Mutating a Minibinder Against Acyl-CoA Thioesterase

The target is acyl-CoA thioesterase, or possibly one domain of it: MQADVIIEIPFHDVDTMNVVWHGHYLKYFEIARCKLLEQFNYNYNQMRASGYAWPVIESHVRYVQGIEFEQKIKVRAILKEWENRLKIEYLILDANTGRRLTKGYTTQVAVNMETREMCFQSPQILLDCLNAWDAFKEHPHG

The starting minibinder is: MTAFEKRGLEVVAKAVKKLEAEGWVVDSIEVLEFPKQGNKRIFTVTLDKDDSFAFVLAYFDGDKVLKVTVDGIRVQ

Modelled complex:
């Protein structure tokens, strides 16, 4: 239950030492997350159309090795939890060598846009989208 | 450490110890509260190993344990 994206590091993402500023890592995670969400047809447009916002309530980044200008990276987003929260794990690899550069995770919680309350259980629409997704149906989750 | 955090650790101890025996290291614990939905809470232990994380969750309705999961898979 995962998606990969290849990113070529743009010049604007690096500091004067030619190293990616740590804030851009969350942007790289989001790119891979969007690709993952598209696989089960519940991206940000569908989330809003369903009446739920999905704010990120927690982000964690473990920097193993810095990322530099001209480096090509592979960002992998992995679905870890869905029933009460959306937990997504991330791995960033050097696309050429396979060397681990970063790992992390994000946690999202559904917020009912009308009531503005956090949902203890994920909305049924998320579960319906996941149950229609072949990768999820084949996963030994229960 | 709060009384609830102690209770949460006791509830997940078997699952966490199994992961520790496989080489996972506890990284953090957290509590998420849902005050407008009764006294529901989610207790989470995050473990770290190599390229991945593992998440052990205990779901509470007041003092009652609803389920325990490891990476979304129910174990209790």
């Amino acid at each position: 239950m995962q998606a990969d994206v290849i990113i070529e590091i743009p010049f604007h993402d690096v500091d004067t030492m030619n190293v990616v500023w740590h804030g851009h890592y969350l942007k790289y995670f989001e790119i891979a997350r969007c690709k993952l969400l598209e696989q089960f047809n519940y991206n940000y447009n569908q989330m809003r159309a369903s009446g739920y916002a999905w704010p990120v309530i927690e982000s964690h980044v473990r920097y193993v090795q810095g990322i530099e200008f001209e480096q090509k990276i592979k960002v992998r987003a992995i679905l870890k939890e869905w029933e009460n929260r959306l937990k997504i794990e991330y791995l960033i690899l050097d696309a050429n060598t396979g060397r681990r550069l970063t790992k992390g995770y994000t946690t999202q919680v559904a917020v009912n846009m009308e009531t503005r309350e956090m949902c203890f259980q994920s909305p049924q629409i998320l579960l319906d989208c996941l149950n229609a997704w072949d990768a999820f149906k084949e996963h030994p989750h229960g | 450490m709060t009384a609830f955090e102690k209770r949460g650790l006791e509830v997940v101890a078997k699952a966490v110890k199994k992961l520790e025996a496989e080489g996972w290291v506890v990284d953090s614990i957290e509590v998420l509260e849902f005050p407008k939905q009764g006294n529901k809470r989610i207790f989470t232990v995050t473990l770290d190993k190599d390229d991945s994380f593992a998440f052990v969750l205990a779901y509470f309705d007041g003092d009652k344990v609803l389920k325990v999961t490891v990476d979304g898979i129910r174990v209790q």

Every structure and binding outcome described here is a computational prediction rather than a measurement.

The first trial makes the mutation D71E in a binder loop, where the aspartate rests against target K80 and forms a salt bridge with it. The variant is predicted to bind worse than the starting design, which remains the incumbent, the best design so far. No reliable complex emerges. Glutamate keeps the charge but is longer by a methylene, so reach may matter here.

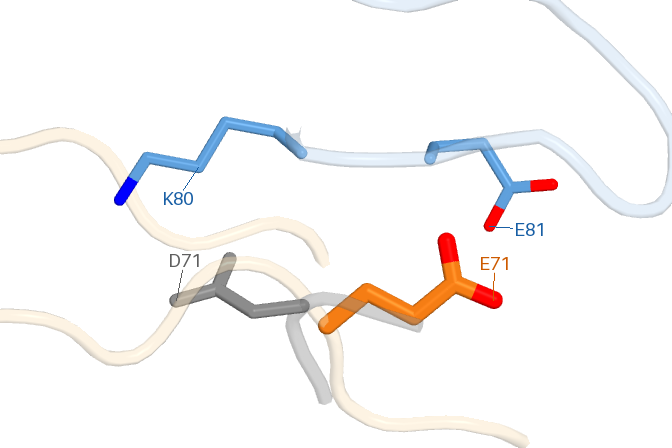
Binder mutation D71E beside target K80 and E81, with the old side chain gray, the new one orange and target residues blue. Only one of the repeated predictions is pictured each time, with dashes for its possible hydrogen bonds; some don't hold up in repeat predictions, and the text doesn't count them.

Trial 2 makes K36R, at a loop lysine that lies against target E117. Predicted binding is essentially unchanged, and the incumbent stays. The arginine only grazes E117, suggesting that this contact contributes little.

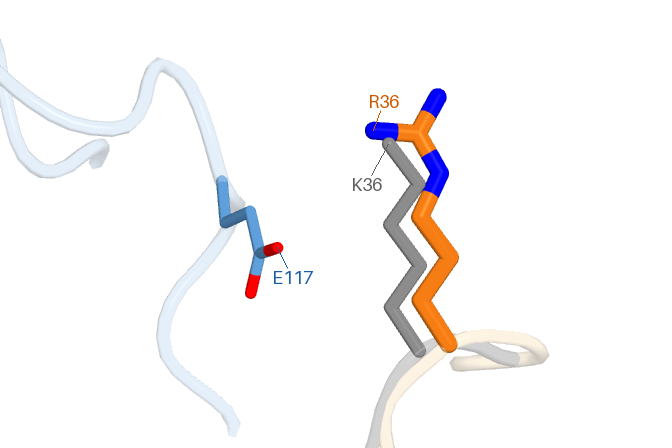
K36R beside target E117.

In trial 3, D50G replaces a loop aspartate whose backbone hydrogen-bonds to target R100 and K103. The variant is predicted to bind much worse and is dropped. It has no dependable pose. Glycine could make the same backbone bonds, but its flexibility may loosen the loop that presents them.

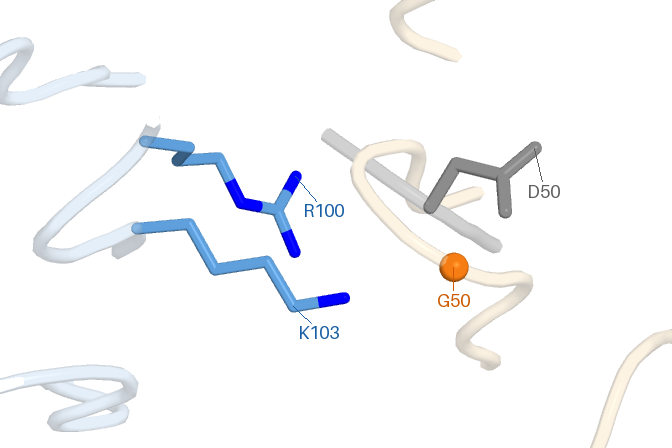
D50G with target R100 and K103.

Trial 4 makes F55I in the binder's third strand, where the ring sits against target K80, K87 and Y105. Predicted binding is much worse, so the incumbent holds. The model cannot place the variant with confidence. A flat ring suits lysine stems and a neighboring tyrosine, and the smaller, branched isoleucine probably covers them poorly.

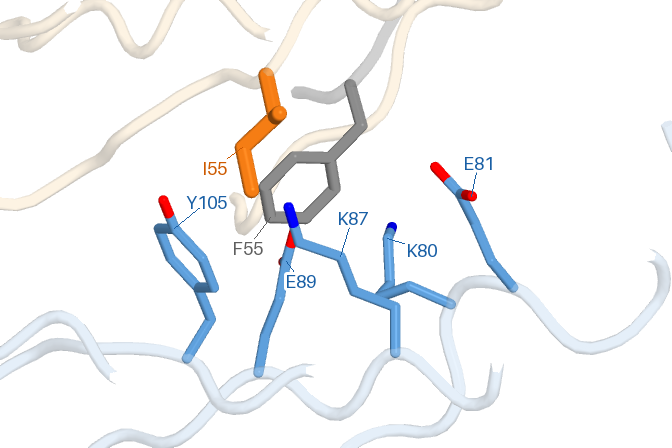
F55I among target K80, E81, K87, E89 and Y105.

Trial 5 combines E30F and D48G. On the first strand, binder E30 lies near the like charge of target E58; on the second, D48 forms salt bridges with target R62 and K103. The pair is predicted to bind much worse and is discarded. No trustworthy pose results. Losing the salt bridges may outweigh any relief from repulsion, but neither mutation can be blamed alone.

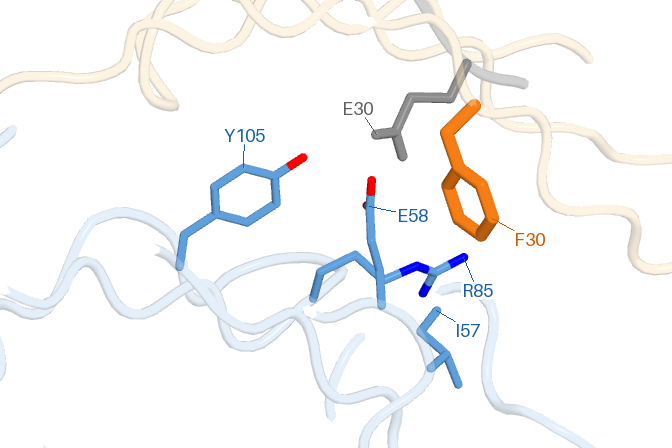
E30F near target I57, E58, R85 and Y105.

Trial 6 pairs R41F with G72R. The second-strand arginine only brushes target F120, and the loop glycine lies at the fringe of target K80, E81, W82 and H141. This variant is predicted to bind much worse and is set aside. Its placement is uncertain, and such faint original contacts do not explain the loss. The loop may need glycine's small size or backbone freedom.

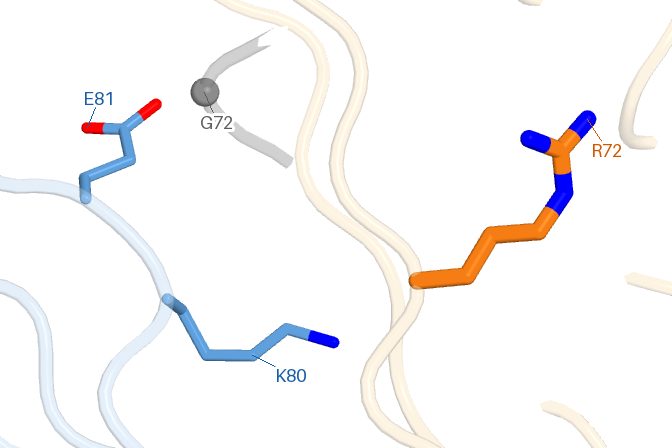
G72R, laid onto the earlier design's pose, with target K80 and E81.

Trial 7 makes F53R on the third strand. The phenylalanine nestles among target H60, E89, K103, G104 and Y105, while its backbone hydrogen-bonds to K80 and E89. The model predicts much worse binding, leaving the incumbent in place. It finds no convincing complex. A flexible, charged arginine probably cannot fill this site as the ring does, even with E89 nearby.

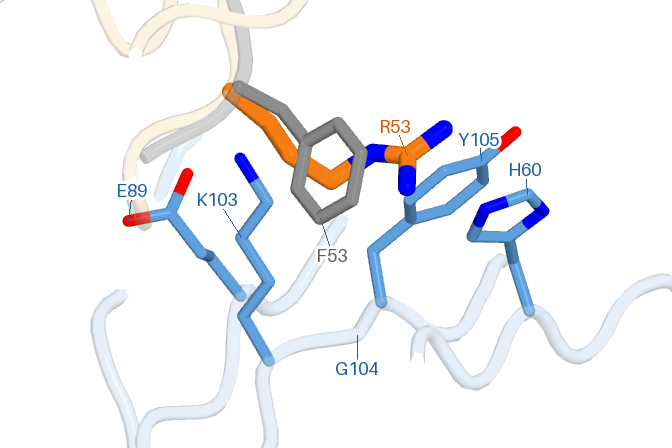
F53R, laid onto the earlier design's pose, among target H60, E89, K103, G104 and Y105.

Trial 8 makes S28A, at a first-strand serine that just reaches target Y105. The variant is predicted to bind about as well and is not adopted. Alanine makes no consistent target contact, so the hydroxyl appears dispensable.

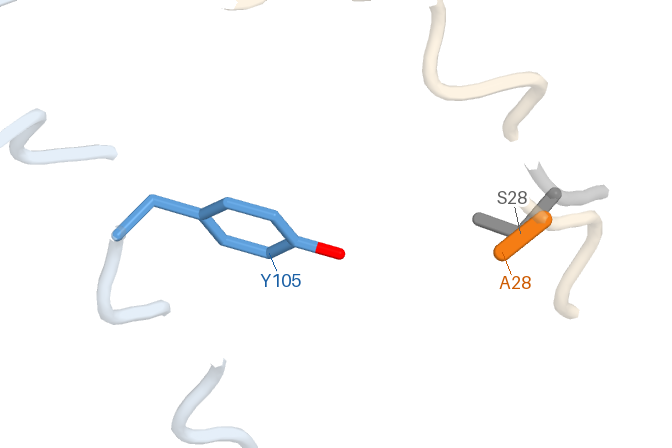
S28A near target Y105.

Trial 9 joins F34K and D71A. Binder F34, on the first strand, covers target M118, C119 and F120, while D71 pairs with target K80. Together they are predicted to bind much worse, and neither is kept. No reliable pose is found. Nonpolar packing and a salt bridge are both at stake, and their shares cannot be separated.

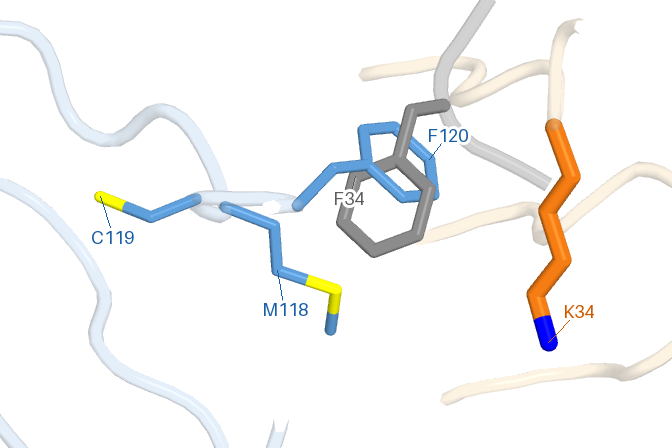
F34K with target M118, C119 and F120.

Trial 10 makes F34H alone, replacing the same ring over target M118, C119 and F120. Predicted binding is much worse, and the starting design remains the incumbent. The complex is again uncertain. The smaller, more polar ring may suit this nonpolar patch poorly, at least in this version of the binder.

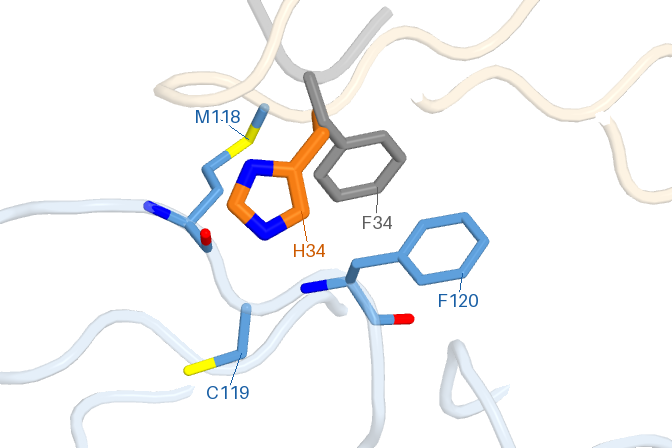
F34H, laid onto the earlier design's pose, with target M118, C119 and F120.

In trial 11, T46L replaces a second-strand threonine that lies against target Y105. The variant is predicted to bind worse and is rejected. It lacks a well-defined pose. Leucine is bulkier and less inclined to form strands, either of which could disturb a close fit.

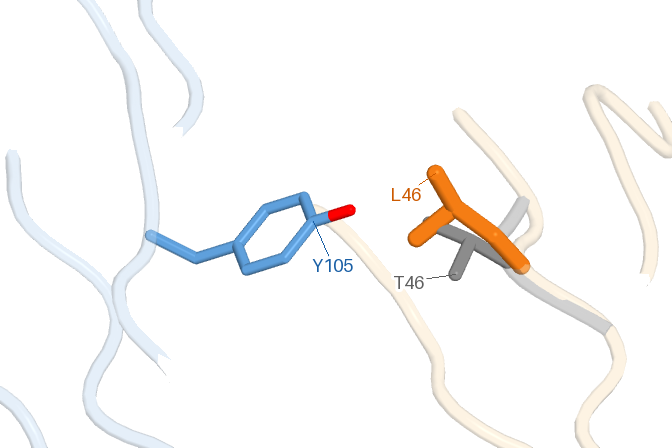
T46L beside target Y105.

Trial 12 combines L32Q and D71N. The first-strand leucine touches target I57, and the aspartate has its salt bridge to target K80. The pair is predicted to bind better and becomes the incumbent. Q32 rests against target R85 and hydrogen-bonds to it. N71 still lies against K80, and its backbone bonds to target E81, as does a group on binder T69. The new polar contacts plausibly help, though neither mutation earns separate credit. The K80 salt bridge is evidently not essential here.

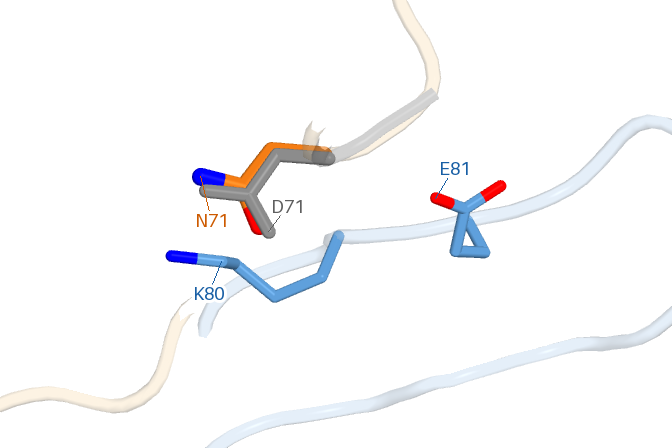
D71N with target K80 and E81.

Trial 13 makes F53V, returning to the ring among target H60, E89, K103, G104 and Y105. It is predicted to bind worse than the new incumbent and is dropped. No secure pose emerges. Valine is nonpolar and suits a strand, so the likely deficit is the broad ring surface, which arginine also fails to replace.

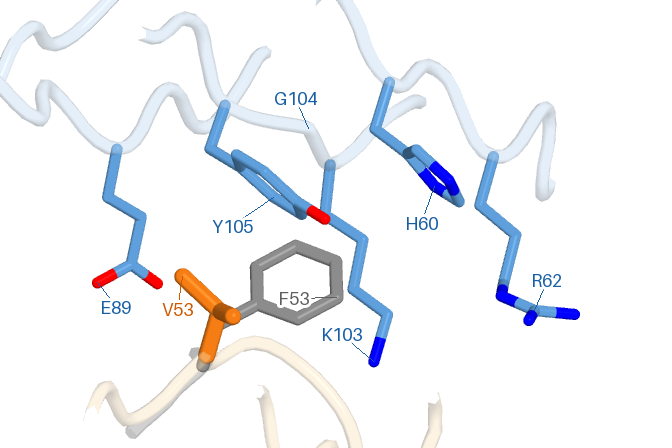
F53V among target H60, R62, E89, K103, G104 and Y105.

Trial 14 makes F34E, at the ring covering target M118, C119 and F120. The model predicts better binding, and the mutation joins the incumbent. E34 retains contact with F120. Binder Q32 switches its hydrogen bond from target R85 to N84, and binder I42 gains contact with target N84 and Q121. Binder Q37 loses its bond to the M118 backbone, and Y59 leaves N84.

These shifts do not clearly explain the gain. An acid may benefit from nearby R85 as histidine and lysine would not, although no salt bridge appears in this model and those residues were tried before Q32 and N71 were present.

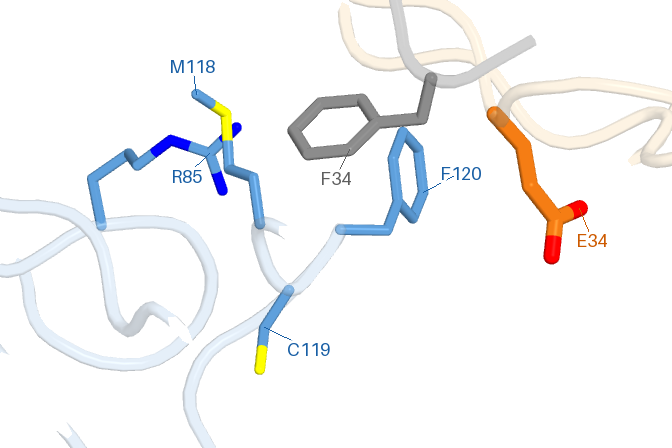
F34E with target R85, M118, C119 and F120.

Trial 15 makes L57N on the third strand, where leucine touches target E81 and N84. This variant is predicted to bind better and takes over as incumbent. N57 hydrogen-bonds to E81. Target R85 regains its bond with binder Q32, forms a salt bridge with E34 and contacts I42, while Q32 leaves N84 and I42 leaves N84 and Q121. A small amide probably suits this polar spot because it offers the carboxylate a partner, which leucine cannot.

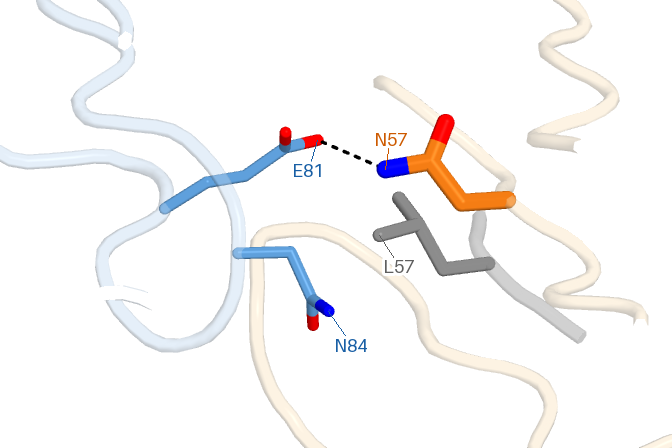
L57N with target E81 and N84.

Trial 16 makes N57F, replacing the asparagine bonded to target E81. Predicted binding is much worse, so N57 stays. The ring lies against target E81 and K87. Binder Y59 now bonds to E81 instead of touching N84, and Q32 settles against R85, but R85 loses its salt bridge with E34 and its contact with I42, which shifts to N84. Nonpolar bulk seems to disrupt this polar network, consistent with asparagine's advantage over leucine.

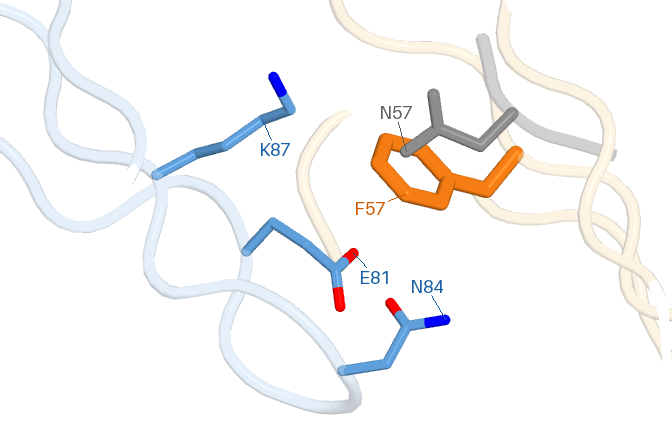
N57F with target E81, N84 and K87.

Trial 17 pairs Q32Y with F55A. The glutamine hydrogen-bonds to target R85, and the phenylalanine lies against target K80, K87 and Y105. The variant is predicted to bind much worse and is discarded. It cannot be placed reliably. Removing the ring could be enough, given the result for F55I, so the effect of tyrosine remains unknown.

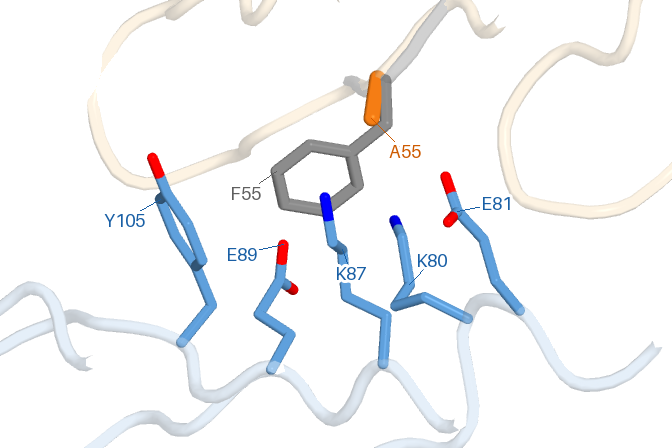
F55A, laid onto the earlier design's pose, among target K80, E81, K87, E89 and Y105.

Trial 18 combines T46W and I73W. The threonine meets target Y105, and the isoleucine, on the fifth strand, meets target H139 and H141. The model predicts much worse binding, and the incumbent stands. No dependable complex forms. Crowding at position 46 would agree with T46L, but either tryptophan could be responsible.

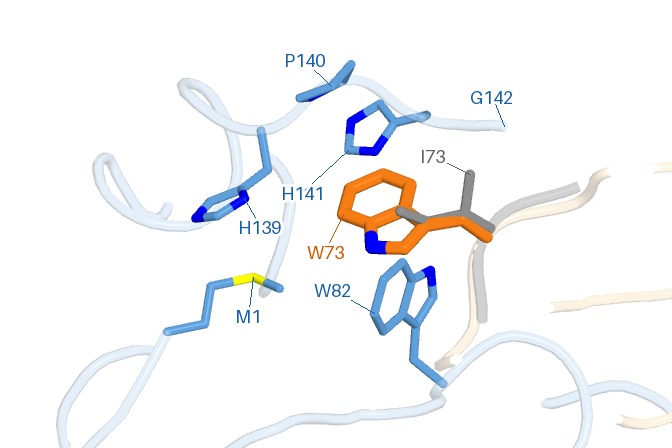
I73W near target M1, W82, H139, P140, H141 and G142.

Trial 19 makes E34F and D50Q. The glutamate touches target F120 and forms a salt bridge with target R85, while the aspartate's backbone bonds to target R100 and K103. The pair is predicted to bind better and becomes the incumbent. F34 again covers M118, C119 and F120, and Q50 preserves the backbone bonds. Binder Q37 gains a hydrogen bond to the F120 backbone and T44 gains one to R85, while binder R74 loses a salt bridge with target E83.

Restored packing may help, but the mutations are not tested separately, so phenylalanine is not shown to beat glutamate. Position 50 apparently can do without a negative charge, which fits flexibility as the trouble with glycine.

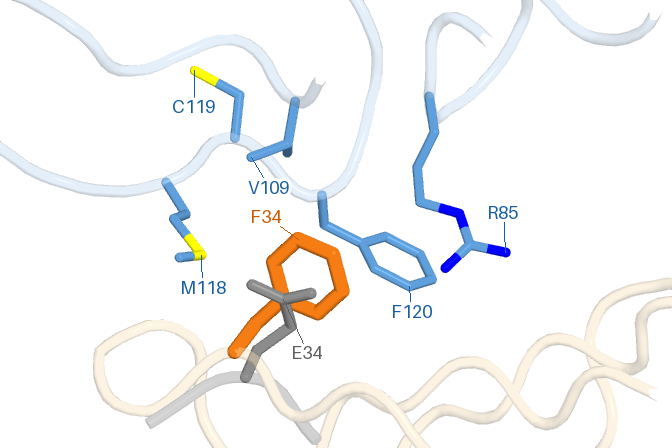
E34F with target R85, V109, M118, C119 and F120.

This incumbent is the best design overall. It carries L32Q, D50Q, L57N and D71N, with F34 restored, and is predicted to bind much better than the starting design, through a confidently modelled interface.

Its sequence is: MTAFEKRGLEVVAKAVKKLEAEGWVVDSIEVQEFPKQGNKRIFTVTLDKQDSFAFVNAYFDGDKVLKVTVNGIRVQ

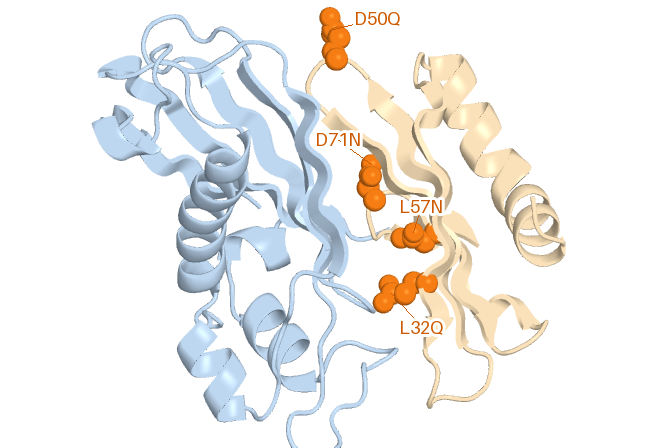
The final complex, with the target pale blue, the binder pale orange and side chains that differ from the start as orange spheres.

For this target, the predictions favor aromatic rings at binder positions 53 and 55, on either of which a loss of phenylalanine is costly, to cover the surface around target Y105, K103, K87 and K80. Position 34 accommodates phenylalanine over target M118, C119 and F120 or, in some backgrounds, glutamate near R85. Along the polar stretch from target K80 to R85, they favor amides: asparagine at binder position 57 and, as a pair, glutamine at 32 and asparagine at 71.

They also favor a compact threonine at binder position 46 and a residue other than glycine at 50, whose backbone meets target R100 and K103. Binder D48, paired with target R62 and K103, and G72, whose backbone bonds to that of K80 in the final model, seem worth keeping, though each is changed only alongside another mutation. The modest substitutions at 28 and 36 make little predicted difference. The changes to avoid are nonpolar bulk at 57, larger side chains at 46, histidine at 34, glutamate at 71 and the loss of either third-strand phenylalanine.